Nanobody mutations against a TfoX N-terminal domain-containing protein

The target was a TfoX N-terminal domain-containing protein from an unclassified Phenylobacterium.

Target sequence: MAWTKSPTSLVDLFELSLPDAPGLQRRKMFGYPVAFVNGHMCAGLFQDSAFARLPPALSAELVADHGARPFEPMPGRPMRAYLALPEEVVEDEARFADLLGAAYAFTAGLPPKPPKSTRSSPR

Starting nanobody, numbered sequentially along the chain: QLQLVESGGGLVQAGGSMRLSCAASGTVDFWIMGWHRQAPGKQRELVAKIMGGSTYYDDSVKGRFTISRDNTKNTVYLQMNSLKVEDTAVYYCAAIPASDWDDEYWGQGTQVTVSS

A model of the two together, with the target as the first chain:
């Protein structure tokens, strides 16, 4: 099965909706836009979907009200810290931006990742 | 701490072939791995990637390049055929665990120069 690119409109929306906030880093992970803070990924795109690391209460709300599921880029191997955002949530642009802001704030509050002994060069 | 070591680069004439190798210092069975390149004066761009049995190729290399992996050797390959001058770049191997994208690893790069 081949990988697909994120639609240009989704990429543009994601980049517009990310908060302009301290320590936020925009990166690409194998061609997909992602956002980091304090060495942790807080949100990103995968194919035609968006995903985010959200507080437990907000995640539970999205599961209960919209049927959201854990982000699972490789079948059978979910990334339990991240929720795949339902299409109707992403299509509501104000709500999407609010969720990305919440993802940033939640992730910024995590303990910073220890530095790695690797090159710091971005792609 | 995973290390990636590229090899196989060099000088090749247009129309020729070359195979790049990227050896990982540990198990990469459930990792996303791939090749990026950076041509002079350009940004680093994704060339090909592989996760499990799924592959992706940039349109500029489709049909000419093949990514493959040998998990028993923790190695990913890039077979480059019908090389063009436009393929001249530093080629970088990259890897991340499929279930944890916080940890991105890069090789040092290997130069590929295609002469006419």
């Amino acid at each position: 099965m081949a990988w697909t690119k994120s639609p240009t409109s989704l990429v543009d929306l994601f980049e517009l909706s990310l908060p302009d906030a301290p320590g936020l880093q925009r990166r690409k992970m194998f061609g997909y836009p992602v956002a980091f803070v304090n060495g942790h990924m807080c949100a990103g795109l995968f194919q035609d979907s968006a995903f985010a690391r959200l507080p437990p209460a907000l995640s539970a709300e999205l599961v209960a009200d919209h049927g959201a599921r854990p982000f699972e880029p490789m079948p059978g191997r979910p990334m339990r810290a991240y929720l795949a955002l339902p299409e109707e949530v992403v299509e509501d642009e104000a709500r999407f931006a609010d969720l990305l802001g919440a993802a940033y704030a939640f992730t910024a509050g995590l303990p910073p990742k220890p530095p790695k002994s690797t090159r710091s060069s971005p792609r | 701490q995973l290390q990636l070591v590229e090899s196989g680069g060099g000088l090749v004439q247009a129309g020729g072939s070359m195979r790049l190798s990227c050896a990982a210092s540990g198990t990469v069975d459930f990792w996303i791995m791939g090749w990026h390149r950076q041509a002079p004066g350009k940004q680093r761009e994704l060339v090909a990637k592989i996760m499990g049995g799924s592959t992706y190729y940039d349109d500029s290399v489709k049909g000419r390049f093949t990514i493959s992996r040998d998990n028993t050797k923790n190695t990913v390959y890039l077979q480059m055929n019908s090389l063009k001058v436009e393929d001249t770049a530093v080629y970088y191997c990259a890897a991340i665990p499929a279930s944890d994208w916080d940890d991105e690893y890069w090789g040092q790069g290997t130069q590929v120069t295609v002469s006419s």

All structures were modeled, and every effect on binding was predicted rather than measured.

The first mutant changed binder aspartate 102 to glutamate in CDR3. Asp102 had hydrogen-bonded to target His40 and the Met41 backbone and formed a salt bridge with Lys113. The mutation was predicted to strengthen binding and was carried forward. Glu102 kept the Met41 and Lys113 interactions, packed against target Phe36 and His40, and added a salt bridge to Arg53 and a hydrogen bond to Tyr82. The extra methylene probably let the acid fit better among these basic and aromatic groups.

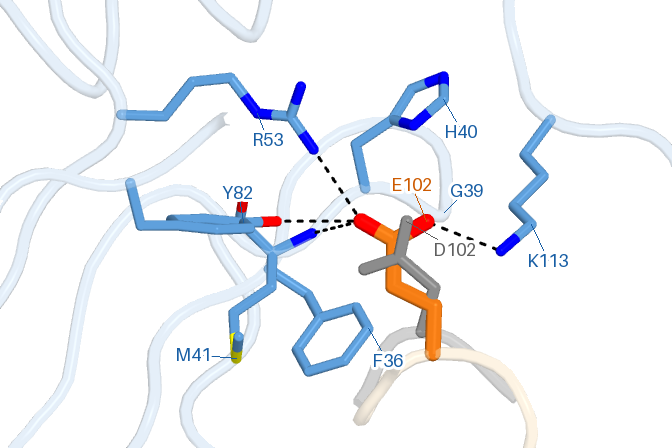
Aspartate 102 to glutamate, with the old side chain gray, the new one orange and target residues including His40, Arg53, Tyr82 and Lys113 blue. Here and below, any dashes link polar atoms that lie close in one sampled model; the text follows the consensus of the predictions, so the two can differ.

The next mutant combined tyrosine 56 to aspartate in CDR2 with glutamate 102 to aspartate and glutamate 104 to aspartate in CDR3. Tyr56 had rested on target Trp3 and Lys5, Glu102 beside Arg53, and Glu104 against Met29 and Lys116. It ranked lower than the best design so far. Asp56 lost Lys5 and Asp102 lost Phe36 and His40, although Asp104 formed salt bridges with target Arg27 and Lys116. The added charge pairs apparently did not repay the lost packing.

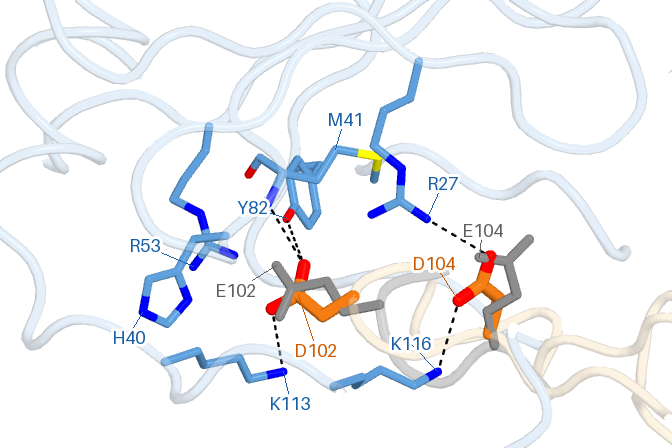
Glutamates 102 and 104 to aspartate, with target Arg27, His40, Arg53, Lys113 and Lys116.

Methionine 33 to tryptophan in CDR1 was then joined by alanine 95 to lysine and tyrosine 105 to tryptophan in CDR3. Met33 and Ala95 had only grazed target Phe30, and Tyr105 had brushed Lys116. The predicted effect was strongly negative. Trp105 packed against Lys116, but CDR1 contacts shifted, with binder Phe30 leaving target Met74 and Arg77. Bulk or charge at positions 33 and 95 may have disturbed the nanobody's own packing.

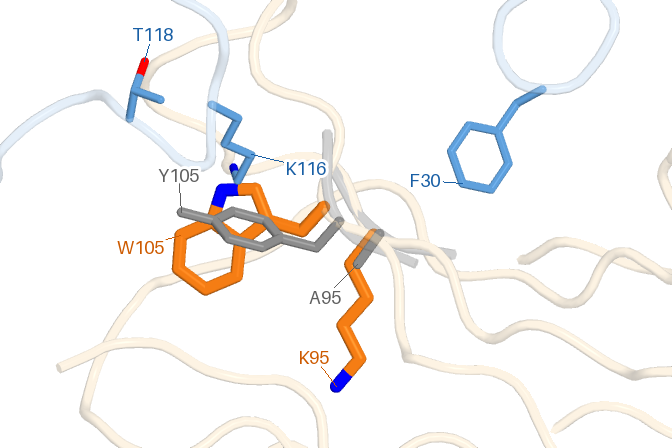
Tyrosine 105 to tryptophan and alanine 95 to lysine, with target Phe30, Lys116 and Thr118.

Alanine 98 to leucine enlarged a CDR3 residue that lay against target Met74. This mutant came out behind in the prediction. Leu98 reached target Arg77 as well as Met74, while binder Phe30 lost both, suggesting that the two binder side chains competed for space.

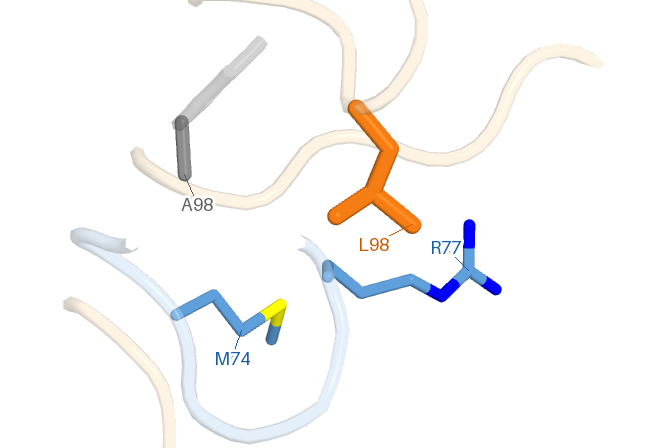
Alanine 98 to leucine beside target Met74 and Arg77, with the old binder laid onto the new pose.

In CDR2, serine 54 to alanine altered a residue that hydrogen-bonded to the target Met1 backbone and contacted Trp3. The prediction was essentially unchanged, and the mutation was not kept. Ala54 lost the Met1 bond but retained its packing and backbone hydrogen bond with Trp3, so the hydroxyl seemed dispensable.

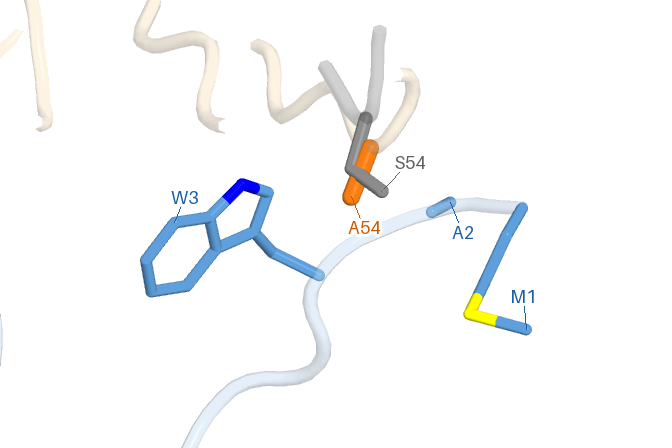
Serine 54 to alanine, with target Met1, Ala2 and Trp3.

Another mutant carried serine 54 to isoleucine, isoleucine 96 to threonine and tyrosine 105 to phenylalanine. Ser54 had contacted target Met1 and Trp3, Ile96 in CDR3 had covered target Met29 and Phe30, and Tyr105 had lain near Lys116. The combination was predicted to weaken binding. Ile54 spread across target Met1, Ala2 and Trp3, Thr96 kept the same partners, and Phe105 made little contact. A hydroxyl against that nonpolar patch could have been costly at position 96, but no mutant isolated it.

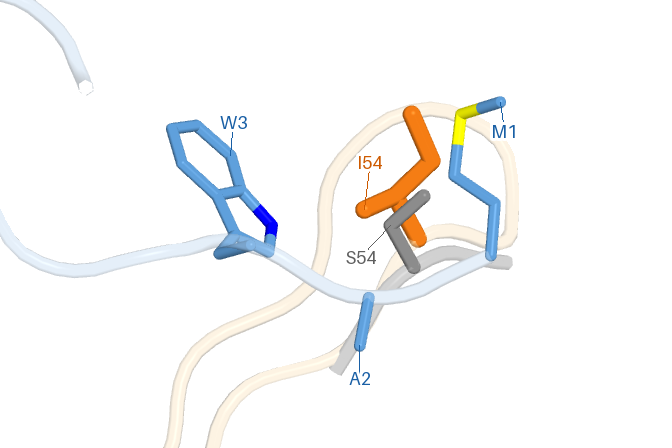
Serine 54 to isoleucine, with target Met1, Ala2 and Trp3.

Binder phenylalanine 30 to glutamine replaced the CDR1 ring that leaned on target Met74 and Arg77. The mutant ranked lower. Gln30 kept only Arg77, probably because a polar amide was a poorer partner than an aromatic ring for methionine.

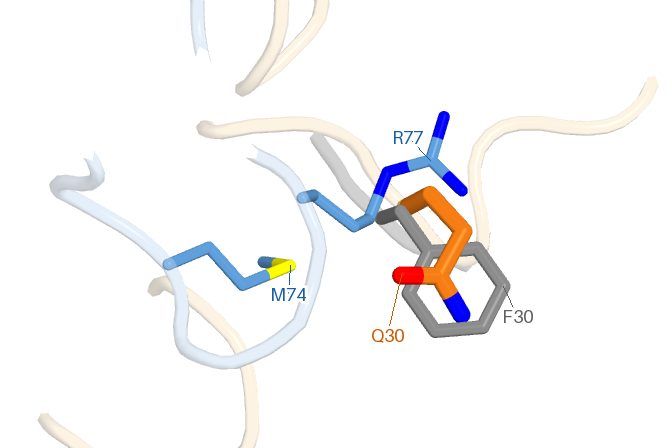
Binder phenylalanine 30 to glutamine, with target Met74 and Arg77.

Serine 54 to alanine was next combined with isoleucine 96 to valine and glutamate 104 to methionine. The old residues had touched the target's N-terminus, its Met29 and Phe30, and its Met29 and Lys116, respectively. The mutant ranked about level with the best design so far, which stayed in place. Ala54 touched only Met1, Val96 preserved the isoleucine's contacts, and Met104 added target Phe30. The patch appeared to accept these nonpolar side chains, although opposing effects could have canceled.

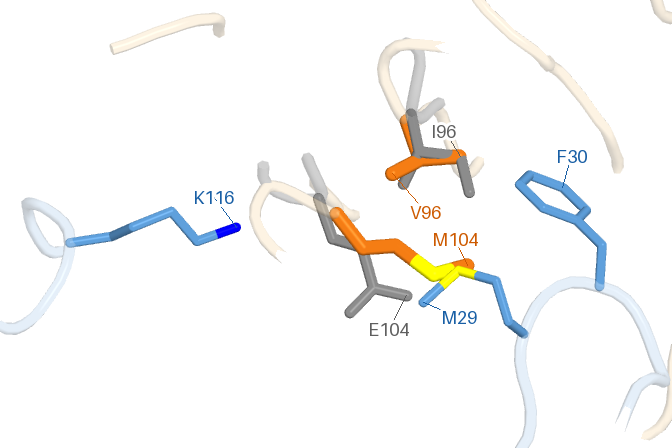
Glutamate 104 to methionine and isoleucine 96 to valine, with target Met29, Phe30 and Lys116.

Tryptophan 101 to methionine changed a CDR3 residue surrounded by target Met29, Val34, Met41, Phe46, Phe51, Phe71, Pro73 and Met79. It came out far behind in the prediction. Met101 reached only Phe71 and Met79. Hydrophobicity alone seemed insufficient, as a thin, flexible chain could not fill the pocket that the broad indole ring had occupied.

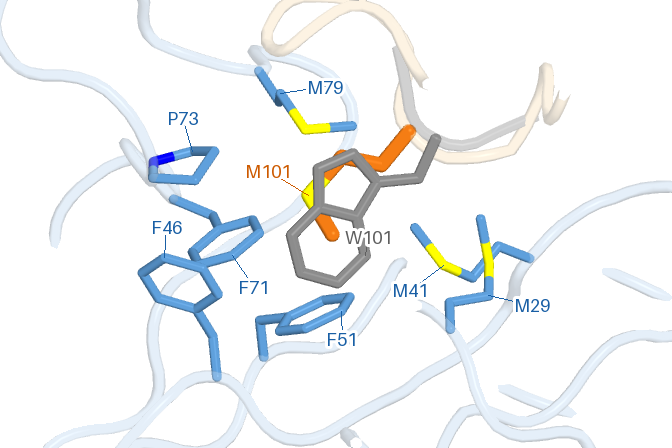
Tryptophan 101 to methionine, with target Met29, Met41, Phe46, Phe51, Phe71, Pro73 and Met79.

Methionine 51 to glutamine was tested in CDR2, where Met51 contacted target Trp3 and Met74. The predicted effect was negative. Gln51 kept both neighbors, while binder Ala98 lost target Met74 and binder Trp101 lost target Val34. With side-chain length similar, the cost may have come from placing an amide between nonpolar groups.

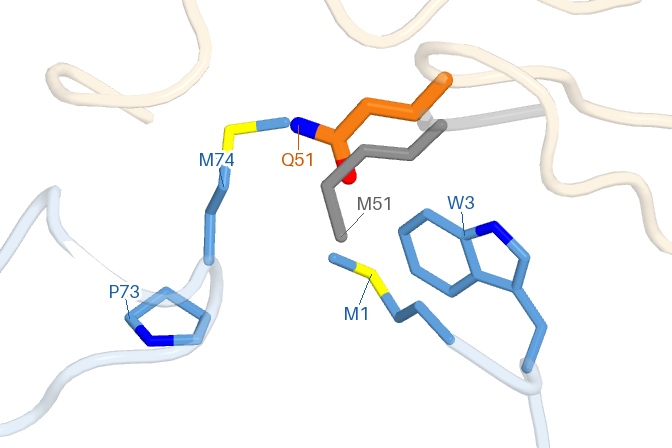
Methionine 51 to glutamine, with target Met1, Trp3, Pro73 and Met74.

The following mutant spanned the CDRs with glycine 34 to serine, lysine 49 to alanine and aspartate 103 to tryptophan. Gly34 had skimmed target Phe30, Lys49 had packed against target Trp3 and Phe30 and hydrogen-bonded to the latter's backbone, and Asp103 had formed a salt bridge with target Lys116. Binding was predicted to weaken. Ala49 retained only Trp3, Ser34 and Trp103 made little or no contact, and binder His36 also lost target Phe30. A looser hold on that ring was a plausible cause, though the mutations were not separated.

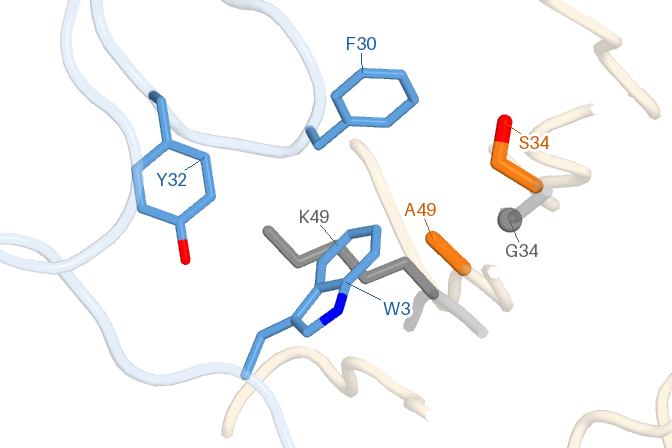
Lysine 49 to alanine and glycine 34 to serine, with target Trp3, Phe30 and Tyr32.

Tryptophan 31 to tyrosine in CDR1 was tested with isoleucine 96 to valine and aspartate 103 to asparagine. Trp31 had lacked a consistent target partner, Ile96 had covered target Met29 and Phe30, and Asp103 had paired with Lys116. This mutant came out ahead in the prediction and became the best design so far. Tyr31 likewise had no stable contact, Val96 held the same patch, and Asn103 gave up the salt bridge. The contacts did not explain the gain, and no single mutation could be credited.

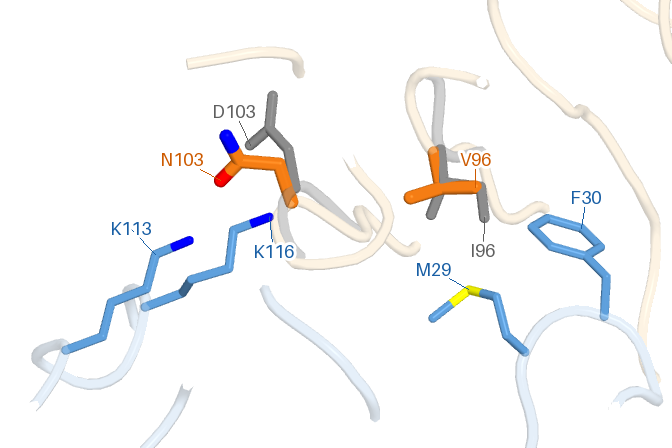
Isoleucine 96 to valine and aspartate 103 to asparagine, with target Met29, Phe30, Lys113 and Lys116.

That design then received serine 54 to methionine, glutamate 102 to methionine and glutamate 104 to valine. Ser54 had contacted target Trp3, Glu102 had made polar bonds to His40, Met41, Arg53, Tyr82 and Lys113, and Glu104 had touched Met29 and Lys116. The mutant ranked far lower. It could not be placed reliably on the target, so its contacts were unknown. Loss of the acid at position 102 was a likely contributor, but the other mutations may have shared the cost.

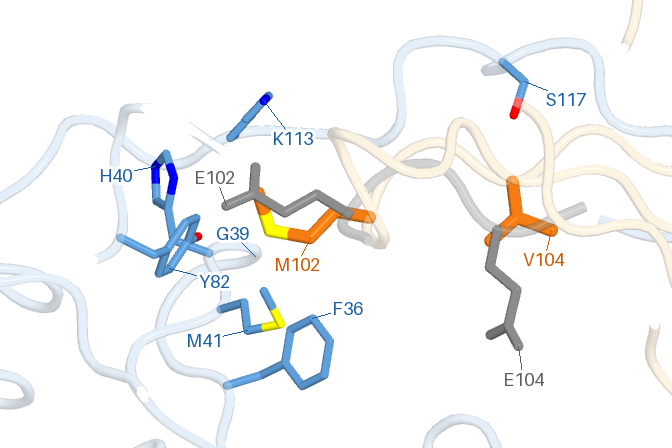
Glutamate 102 to methionine and glutamate 104 to valine, with target Phe36, His40, Met41, Tyr82 and Lys113.

Alanine 98 to leucine recurred on the updated design, where Ala98 still touched target Met74. Its predicted effect was again negative. Leu98 gained no partner, while binder Thr55 lost its backbone hydrogen bond to target Trp3 and binder Trp106 left target Ser120. Binder Phe30 kept its contacts this time, so a general shortage of room fitted both results better than direct competition with that ring.

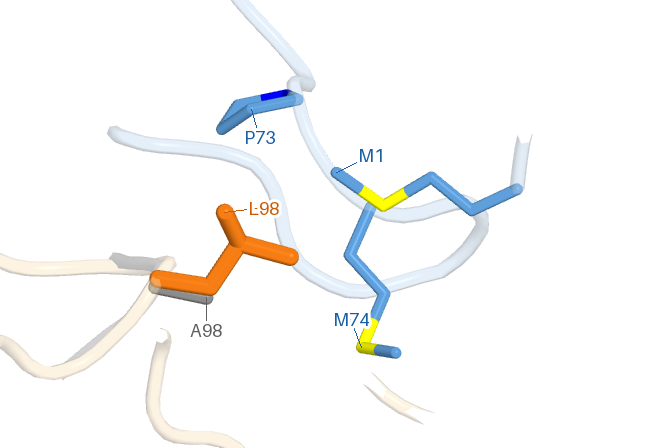
Alanine 98 to leucine, with target Met1, Pro73 and Met74.

Tyrosine 56 to aspartate was combined with alanine 95 to tryptophan and valine 96 to tryptophan. Tyr56 had lain against target Trp3 and Lys5, Ala95 at the edge of target Phe30, and Val96 on that ring and Met29. The mutant ranked below the best design so far. Asp56 lost Lys5, Trp95 stayed peripheral, and Trp96 added target Phe46, while binder Phe30 and Met51 both lost target Met74. The large rings may have displaced neighboring loops, although their effect could not be separated from that of Asp56.

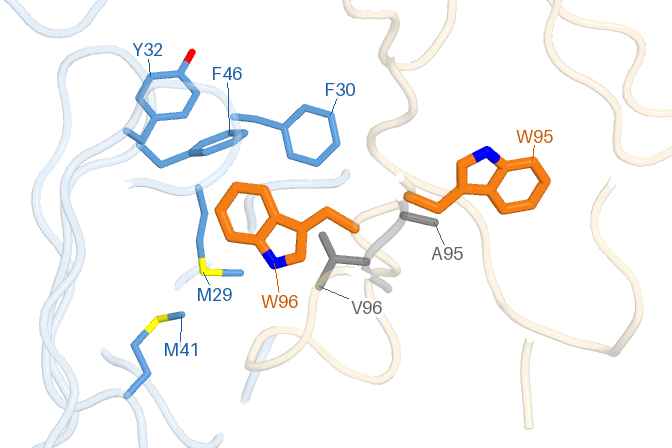
Valine 96 and alanine 95 to tryptophan, with target Met29, Phe30, Tyr32, Met41 and Phe46.

Glutamate 104 to methionine was also tested alone. Glu104 had packed against target Met29 and hydrogen-bonded through its backbone to Lys116. The predicted effect was roughly neutral, and glutamate was retained. Met104 gained target Phe30 and lost the Lys116 bond, changes that may have offset each other.

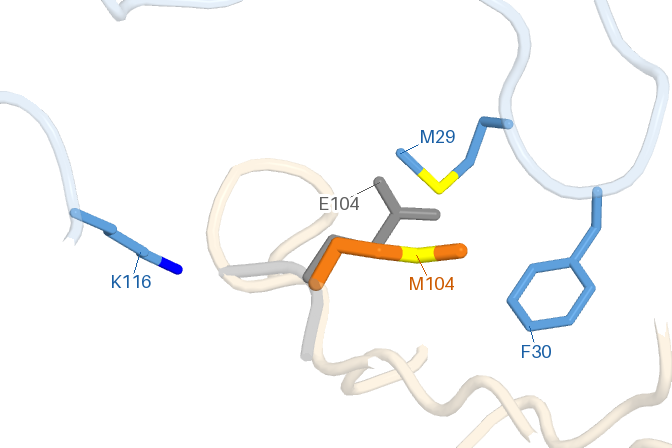
Glutamate 104 to methionine, with target Met29, Phe30 and Lys116.

The best design overall carried tryptophan 31 to tyrosine, isoleucine 96 to valine, aspartate 102 to glutamate and aspartate 103 to asparagine. It ranked far higher than the starting nanobody, and its interface was predicted with confidence.

Final sequence: QLQLVESGGGLVQAGGSMRLSCAASGTVDFYIMGWHRQAPGKQRELVAKIMGGSTYYDDSVKGRFTISRDNTKNTVYLQMNSLKVEDTAVYYCAAVPASDWENEYWGQGTQVTVSS

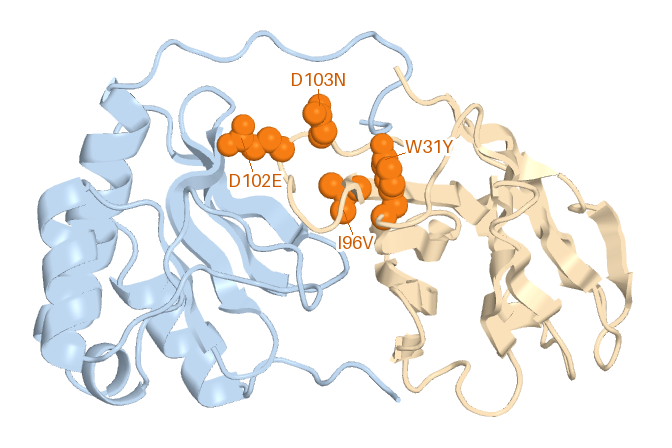
The final complex, with the target pale blue, the binder pale orange and side chains that differ from the start as orange spheres.

Against this target, the predictions favored a CDR3 with tryptophan at position 101 to fill the methionine- and phenylalanine-rich pocket, and glutamate at 102 to engage target His40, Arg53, Tyr82 and Lys113. Around target Phe30, the favored designs had binder Lys49 and a branched nonpolar residue, valine or isoleucine, at 96, supported by framework His36 and Leu46. They covered target Trp3 and Met74 with aromatic or nonpolar side chains, including binder Phe30, Met51 and Tyr56, and kept position 98 small. Alanine at binder position 54 and methionine at 104 were tolerated, and 103 did not require a charge.

The predictions disfavored methionine at binder position 101, glutamine at 30 or 51, and leucine at 98. Combined mutants also argued, less directly, against bulk at 33, 95 or 96, threonine at 96, aspartate at 56, shortening Lys49 and removing the acid at 102. Added contacts often brought no predicted benefit when they came at the expense of existing packing.